# Substitutions in an antibody Fv against HapK

A helical glutamate sat at the heart of the site on HapK, a REDY-like protein from Actinomycetota, where both chains of the starting antibody Fv converged on it. Every structure here was modelled, and every effect on binding came from a calculation on the interface rather than from a measurement.

Target: MAKYVALTVRKLKPGSYDDWRKAWEGDRSDFPEGAHAYVCRNMKDPDEIVAFGMVEMDDISQMGSDEMRQAQEERTQAMAPYVESVGTDAVYEVIDEVRA

Starting Fv: VH: EVQLLESGGGLVQPGGSLRLSCAASGFTISDYSMSWVRQAPGKGLEWVSSIRRSSGYTYYADSVKGRFTISRDNSKNTLYLQMNSLRAEDTAVYYCARSNSKGPGYGFALAVWGQGTTVTVSS VL: QAVLTQPASLSASPGASASLTCTLRSGINVGELIIYWYQQKPGSPPQYLLRYYSDSSKQQGSGVPSRFSGSKDASANAGILLISGLQSEDEADYYCMIYWDLSRVFGGGTKLTVL

The two are predicted to dock like this:
Amino acid sequence: MAKYVALTVRKLKPGSYDDWRKAWEGDRSDFPEGAHAYVCRNMKDPDEIVAFGMVEMDDISQMGSDEMRQAQEERTQAMAPYVESVGTDAVYEVIDEVRA
Amino acid sequence: EVQLLESGGGLVQPGGSLRLSCAASGFTISDYSMSWVRQAPGKGLEWVSSIRRSSGYTYYADSVKGRFTISRDNSKNTLYLQMNSLRAEDTAVYYCARSNSKGPGYGFALAVWGQGTTVTVSS
Amino acid sequence: QAVLTQPASLSASPGASASLTCTLRSGINVGELIIYWYQQKPGSPPQYLLRYYSDSSKQQGSGVPSRFSGSKDASANAGILLISGLQSEDEADYYCMIYWDLSRVFGGGTKLTVL
């Protein structure tokens, strides 16, 4: 099992967080069991939101199924009215972990 | 066999209330996104309300927000629309509709429709 | 400003093709949208026809003939329903729909007459 971090940086339209947040969540039954996601606001720009979460998979290419692609198209469309721009939107492989 | 059957329509005065029901068979209602769509006489389709499958988040058209409430009773496999403070412009055939699959995603499509129930709001 | 605009009516001959348009208002880009299409015959509820995002991401409704297909015209900012090989039973009202701003939004509908 490899660990991956999905991370997206979005600039929201002013005042749009609550509507965006509802659109972003989708349906929680679509989340992998045990998944954690963090939704973070830039301390210096309240309209900049970073969302990231971790997933463990044997092969990340399985995220490319037709059903998953169509679900992501719906999710992106649901958020579109509230998003001014998208910055980083990527999946990162976890190559090291550091604990205190 | 997948079926949706609406009931509870009728004649009501302005300011009155009605509760519409949509009995589902052939599938589990909480596995799908469910919607109400209405059609005024001689007019087009207007989406009214939806409820998401597992989260139960609810959504309303601006024209009904604060007056209508969508809900479901999973033990009866039934969707409801509570309509309060009814107005003449709420006169329509009300359809119940289901999304097309229970797989991942929001289920925006309205893939299965009932036959509708008529609501008339008139003095 | 209506989110979706459809012509009120369209006529076409049996065996020909009809191209039904669904135009988005300024500020909404058709290229980023999933367009849903419905057919409604007199006295009946609507029926789901298909959804179209792209040629690689589309879905036909259950039992819907392949002569119904979707596309987009980016220059017109419109979704397109193409009905080829028109038959008399294709005479109906046709509605497009999108999801936008926490809402499902329908076009006004096009009455297709087959003459």
């Amino acid at each position: 099992m490899a660990k991956y971090v999905a991370l997206t940086v979005r600039k929201l339209k002013p005042g749009s967080y609550d509507d965006w947040r509802k659109a972003w969540e989708g349906d929680r039954s679509d989340f992998p069991e045990g998944a954690h996601a963090y939704v973070c606001r830039n301390m210096k720009d309240p309209d900049e939101i970073v969302a990231f979460g971790m997933v463990e998979m044997d092969d990340i290419s399985q995220m490319g199924s037709d059903e998953m692609r169509q679900a992501q198209e719906e999710r992106t469309q649901a958020m579109a009215p509230y998003v001014e721009s998208v910055g980083t939107d990527a999946v990162y492989e976890v190559i090291d972990e550091v604990r205190a | 066999e997948v079926q949706l059957l609406e009931s509870g329509g009728g004649l009501v005065q302005p300011g009155g209330s009605l509760r519409l029901s949509c009995a589902a068979s052939g599938f589990t209602i909480s596995d799908y996104s469910m919607s109400w769509v209405r059609q005024a006489p001689g007019k087009g389709l207007e989406w009214v309300s939806s409820i998401r499958r597992s989260s139960g988040y609810t959504y309303y058209a601006d024209s009904v927000k604060g007056r209508f409430t969508i809900s479901r009773d999973n033990s009866k496999n039934t969707l409801y629309l509570q309509m309060n403070s009814l107005r003449a412009e709420d006169t329509a055939v009300y359809y119940c509709a289901r999304s097309n699959s229970k797989g991942p995603g929001y289920g925006f499509a309205l893939a299965v429709w009932g036959q509708g129930t008529t609501v008339t709001v008139s003095s | 400003q209506a989110v979706l605009t459809q012509p009120a009516s369209l006529s076409a001959s049996p065996g020909a093709s009809a191209s039904l348009t669904c135009t988005l208002r300024s500020g909404i880009n058709v290229g980023e949208l999933i367009i849903y299409w419905y057919q409604q015959k007199p006295g009946s509820p609507p029926q789901y026809l298909l959804r179209y995002y792209s040629d690689s991401s589309k879905q036909q409704g259950s039992g819907v003939p392949s002569r119904f297909s979707g596309s987009k015209d980016a220059s017109a900012n419109a979704g397109i329903l193409l009905i080829s090989g028109l038959q008399s039973e294709d005479e109906a009202d046709y509605y497009c729909m999108i999801y936008w701003d926490l809402s499902r939004v329908f076009g006004g509908g096009t009455k297709l007459t087959v003459l």

Antibody residues are marked VH or VL, and unmarked residues belong to HapK. Numbering is sequential along each chain. Each mutant was built from, and compared with, the incumbent, the best design up to that point.

## VL D101F

VL D101F, in CDR-L3, was predicted to be harmless, and the incumbent stayed. The aspartate had touched Pro81 and hydrogen-bonded to Tyr82, but lay near the like-charged Asp19. Phenylalanine rested against Pro81 and Tyr82, so added packing and reduced repulsion may have offset the lost bond.

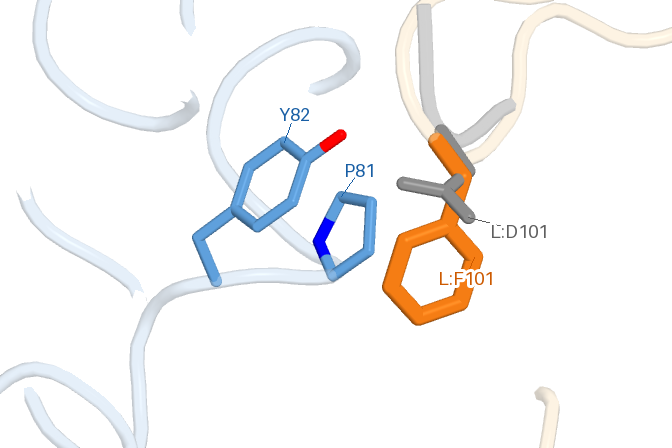
VL D101F beside Pro81 and Tyr82, with the old side chain gray, the new one orange and target residues blue. The close-ups each come from a single predicted structure, whose polar contacts are dashed; the description keeps to bonds found in a majority of the models.

## VL S57Q

The CDR-L2 substitution VL S57Q was predicted to be harmful and was dropped. Serine had hydrogen-bonded to Glu73, whereas glutamine only leaned against it, perhaps being too long to make that bond.

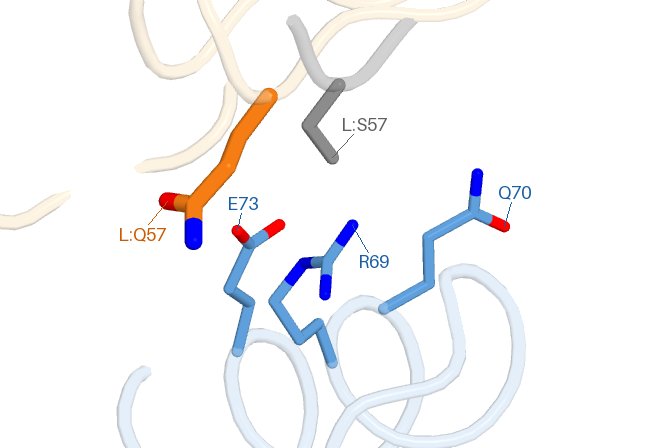
VL S57Q with Arg69, Gln70 and Glu73.

## VL L33H

In CDR-L1, VL L33H was predicted to be very harmful. Leucine had lain against Gln77, but the mutant could not be placed reliably on HapK. A polar ring may suit this spot poorly, though there were no dependable contacts to confirm it.

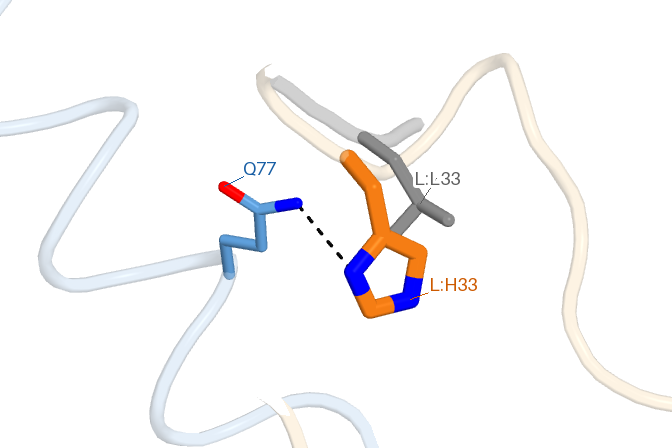
VL L33H next to Gln77.

## VL L102F

VL L102F, in CDR-L3, was predicted to be helpful, and this mutant became the incumbent. Leucine had reached only Tyr82, while phenylalanine spread across Asp19, Lys22, Ala23 and Tyr82. The ring's broader coverage apparently outweighed the loss of two backbone hydrogen bonds, its own to Tyr82 and that of VH Thr58 to Lys22.

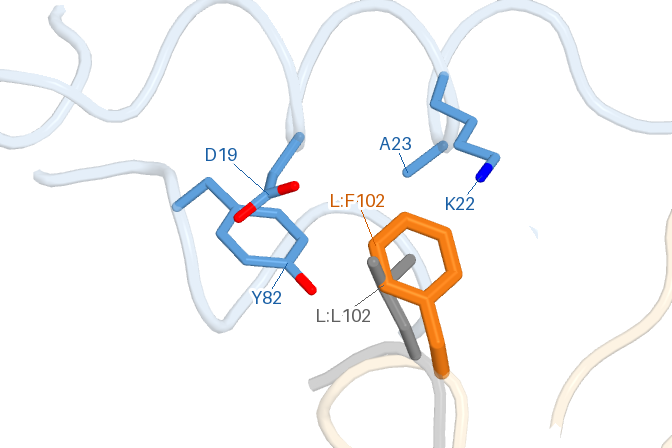
VL L102F among Asp19, Lys22, Ala23 and Tyr82.

## VH S54H, VH G107H and VL L33Q

Together, VH S54H, VH G107H and VL L33Q were predicted to be severely harmful. VH Ser54 had hydrogen-bonded to Asp27, the VH Gly107 backbone had bonded to Glu74, and VL Leu33 had touched Gln77. No trustworthy arrangement of the complex emerged, and no single substitution could be blamed.

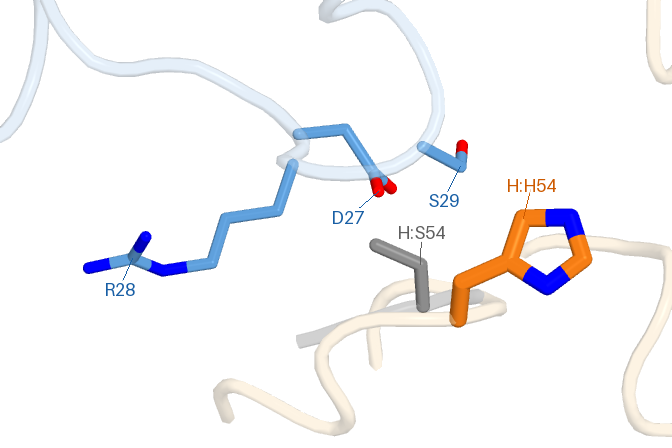
VH S54H near Asp27, Arg28 and Ser29, with the mutant laid onto the earlier design's pose.

## VL W100Y

Shrinking a CDR-L3 aromatic through VL W100Y was predicted to be highly harmful. Tryptophan had covered Ala80 and Pro81, but tyrosine reached only Pro81. This nonpolar patch probably needed the larger ring system, and a new hydrogen bond from VH Ser55 to Asp27 did not compensate.

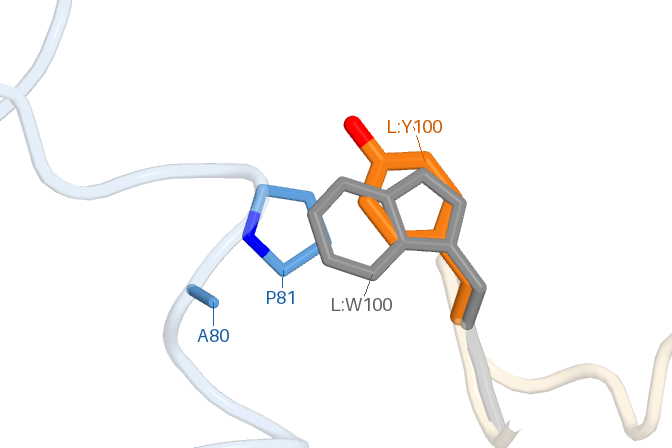
VL W100Y with Ala80 and Pro81.

## VH F108L and VL Y53N

The pair VH F108L and VL Y53N was predicted to be harmful. In CDR-H3, leucine kept phenylalanine's contacts with Glu74 but lost Gln77. In CDR-L2, asparagine only grazed Glu73, where tyrosine had rested. Either loss of aromatic surface against the helix could have been responsible.

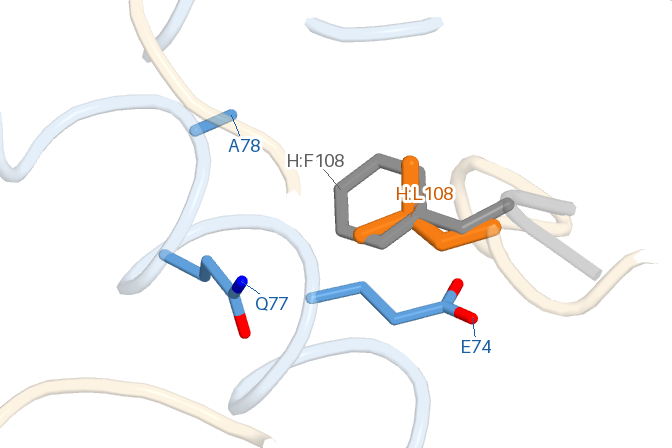
VH F108L beside Glu74, Gln77 and Ala78.

## VH G105P and VL I34Y

Combining VH G105P with VL I34Y was predicted to be neutral, and neither was kept. Proline, which has no amide hydrogen, gave up glycine's backbone bond to Asp30 and met Glu67, Gln70 and Ala71 instead. Tyrosine added hydrogen bonds to Gln70 and Glu73 but lost isoleucine's packing against Gln77. Gains and losses seemed to cancel.

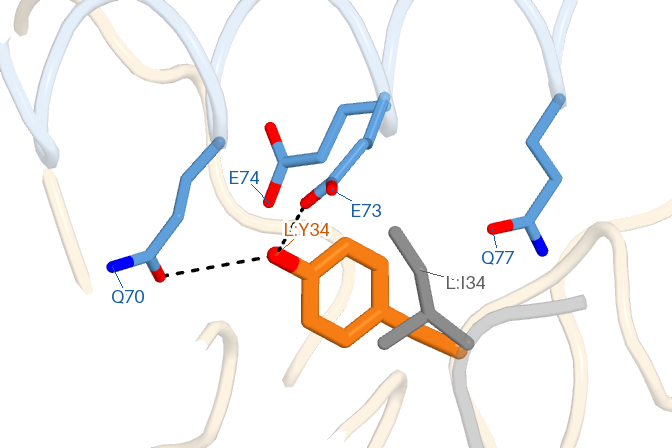
VL I34Y with Gln70, Glu73, Glu74 and Gln77.

## VH Y106F

Removing a CDR-H3 hydroxyl by VH Y106F was predicted to be harmless, leaving the incumbent in place. The hydrogen bond to the Ala23 backbone vanished, but the ring still nestled among Gly26, Glu74, Arg75 and Ala78, and the backbone bond to Glu74 held. The hydroxyl therefore appeared dispensable.

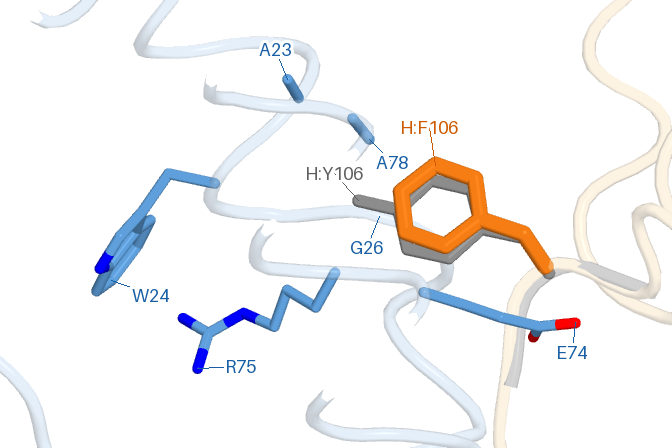
VH Y106F amid Ala23, Trp24, Gly26, Glu74, Arg75 and Ala78.

## VH G105V, VL L33S and VL I98Y

The mutant carrying VH G105V, VL L33S and VL I98Y was predicted to be very harmful to binding. The Fv sat differently on HapK. Valine lost glycine's backbone bond to Asp30, serine lost leucine's contact with Gln77, and tyrosine hydrogen-bonded to Asp66, whereas isoleucine had skimmed Gln77. The shift could not be traced to one substitution.

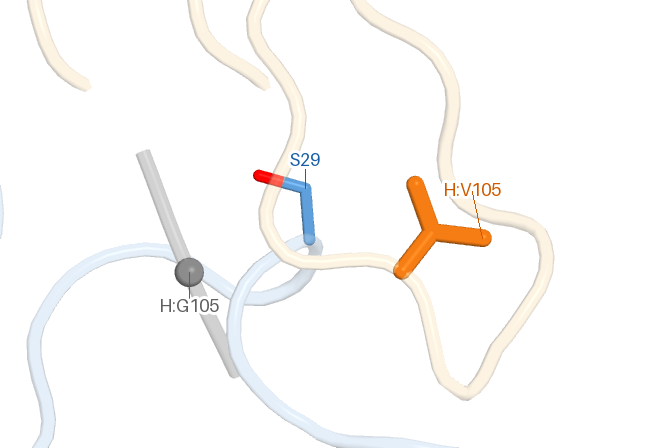
VH G105V near Ser29, with the old binder laid onto the new pose.

## VH S55E and VL L33I

VH S55E with VL L33I was predicted to be helpful, and both were carried forward. Serine had brushed Asp27, while glutamate made no lasting contact. Isoleucine lay against Gln77, as leucine had. Elsewhere in CDR-H2, VH Arg53 gained a backbone hydrogen bond to Asp27 and VH Tyr57 bonded to Glu25, so the benefit may have been indirect.

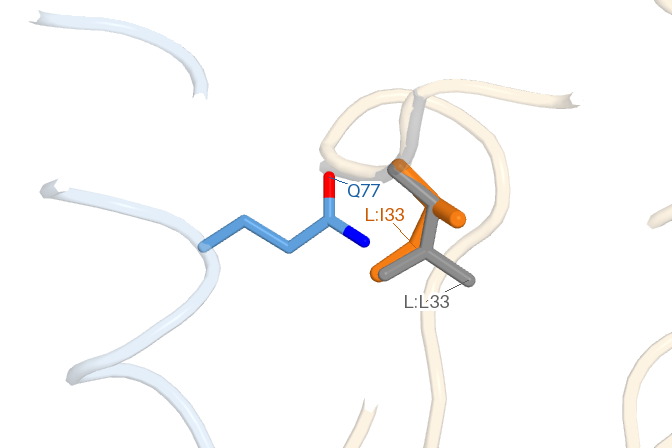
VL L33I next to Gln77.

## VH T58I, VH N100G and VL E32N

As a set, VH T58I, VH N100G and VL E32N were predicted to be helpful, giving a new incumbent. Neither VH position touched HapK consistently before or after, and the VL position stayed at the fringe of Gln77. VH Tyr57 gained a hydrogen bond to the Arg28 backbone, but the substituted residues' own contacts did not explain the result.

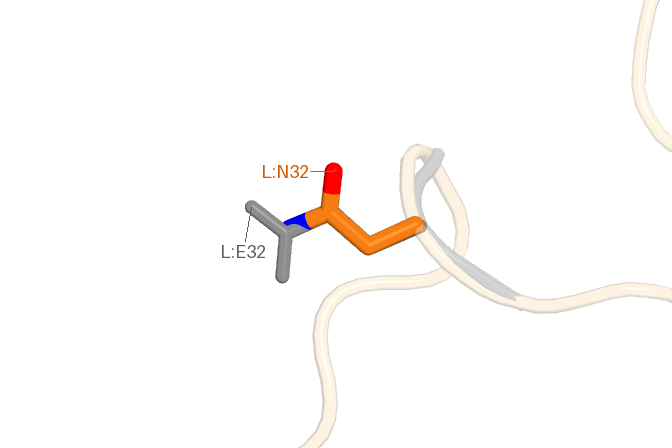
VL E32N, with no target residue close enough to be drawn.

## VH E55R, VH Y57R and VH G105P

VH E55R, VH Y57R and VH G105P were jointly predicted to be harmful. VH Arg55, like the glutamate, found no stable partner. VH Tyr57 had engaged Glu25 through Arg28, whereas arginine only touched Lys22 and bonded to the Gly26 backbone. Proline again forfeited the Asp30 bond, and VH Ser54 lost both bonds to Asp27. Added positive charge apparently could not replace a close fit to this acidic stretch.

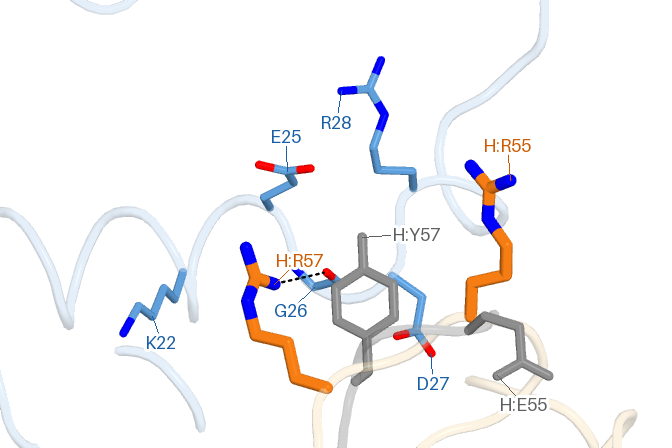
VH Y57R and VH E55R with Lys22, Glu25, Gly26, Asp27 and Arg28.

## VH G103R and VH F108D

Introducing two charges into CDR-H3, VH G103R and VH F108D, was predicted to be harmful. Arginine formed a salt bridge with Glu74, where glycine had hardly reached the target. Aspartate, however, lost phenylalanine's backbone bond and packing and put a negative charge beside Glu74. Those costs probably exceeded the gain.

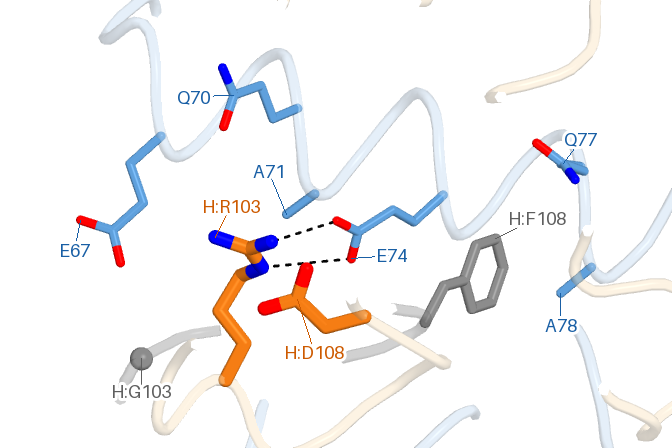
VH F108D and VH G103R with Glu67, Gln70, Ala71, Glu74, Gln77 and Ala78.

## VH K102R, VL I34N and VL Y36I

The combination of VH K102R, VL I34N and VL Y36I was predicted to be harmless but was not adopted. VH Lys102 and VL Tyr36 had made only marginal contacts, and their replacements made no steady ones. VL Asn34 kept the backbone bond to Gln77 and traded packing against Glu73 and Glu74 for another Gln77 hydrogen bond, seemingly an even exchange.

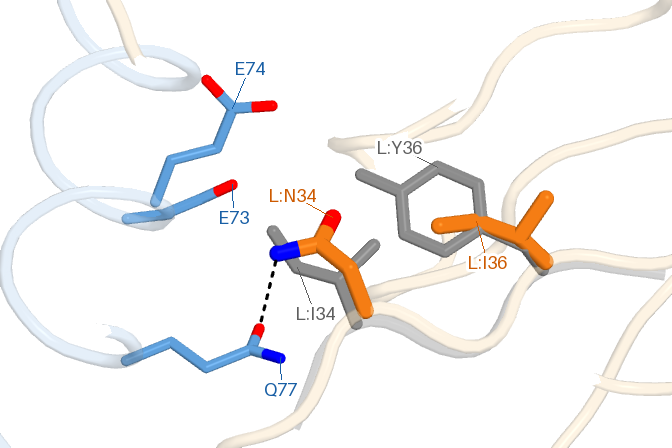
VL I34N and VL Y36I with Glu73, Glu74 and Gln77.

## The resulting design

The best design carried VH S55E, VH T58I, VH N100G, VL E32N, VL L33I and VL L102F. It was predicted to bind far better than the starting Fv, and its interface was modelled with confidence.

Final Fv: VH: EVQLLESGGGLVQPGGSLRLSCAASGFTISDYSMSWVRQAPGKGLEWVSSIRRSEGYIYYADSVKGRFTISRDNSKNTLYLQMNSLRAEDTAVYYCARSGSKGPGYGFALAVWGQGTTVTVSS VL: QAVLTQPASLSASPGASASLTCTLRSGINVGNIIIYWYQQKPGSPPQYLLRYYSDSSKQQGSGVPSRFSGSKDASANAGILLISGLQSEDEADYYCMIYWDFSRVFGGGTKLTVL

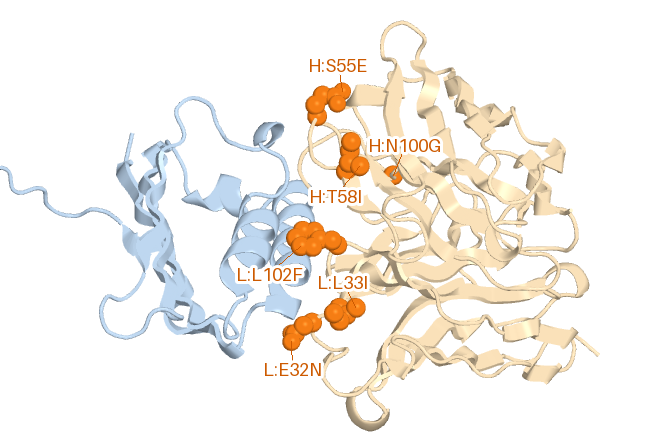
The final complex, with HapK pale blue, the Fv pale orange and side chains that differ from the start as orange spheres.

## What the predictions favored

The predictions favored broad aromatic side chains against HapK's helices: VL Trp100 over Ala80 and Pro81, and VL Phe102 spanning Asp19, Lys22, Ala23 and Tyr82. Tyrosine or phenylalanine served about equally at VH 106. Beside Gln77, they favored leucine or isoleucine at VL 33, since every mutant with a polar residue there fared far worse. Combined substitutions suggested, less directly, keeping VH Phe108 on Glu74, VL Tyr53 on Glu73, and VH Ser54 and VH Tyr57 hydrogen-bonded to the stretch around Asp27.

VL 101 tolerated change, as did VL 34 within combinations. The changes to avoid were a smaller ring at VL 100, glutamine in place of the short, hydrogen-bonding VL Ser57 and, probably, an acid facing Glu74.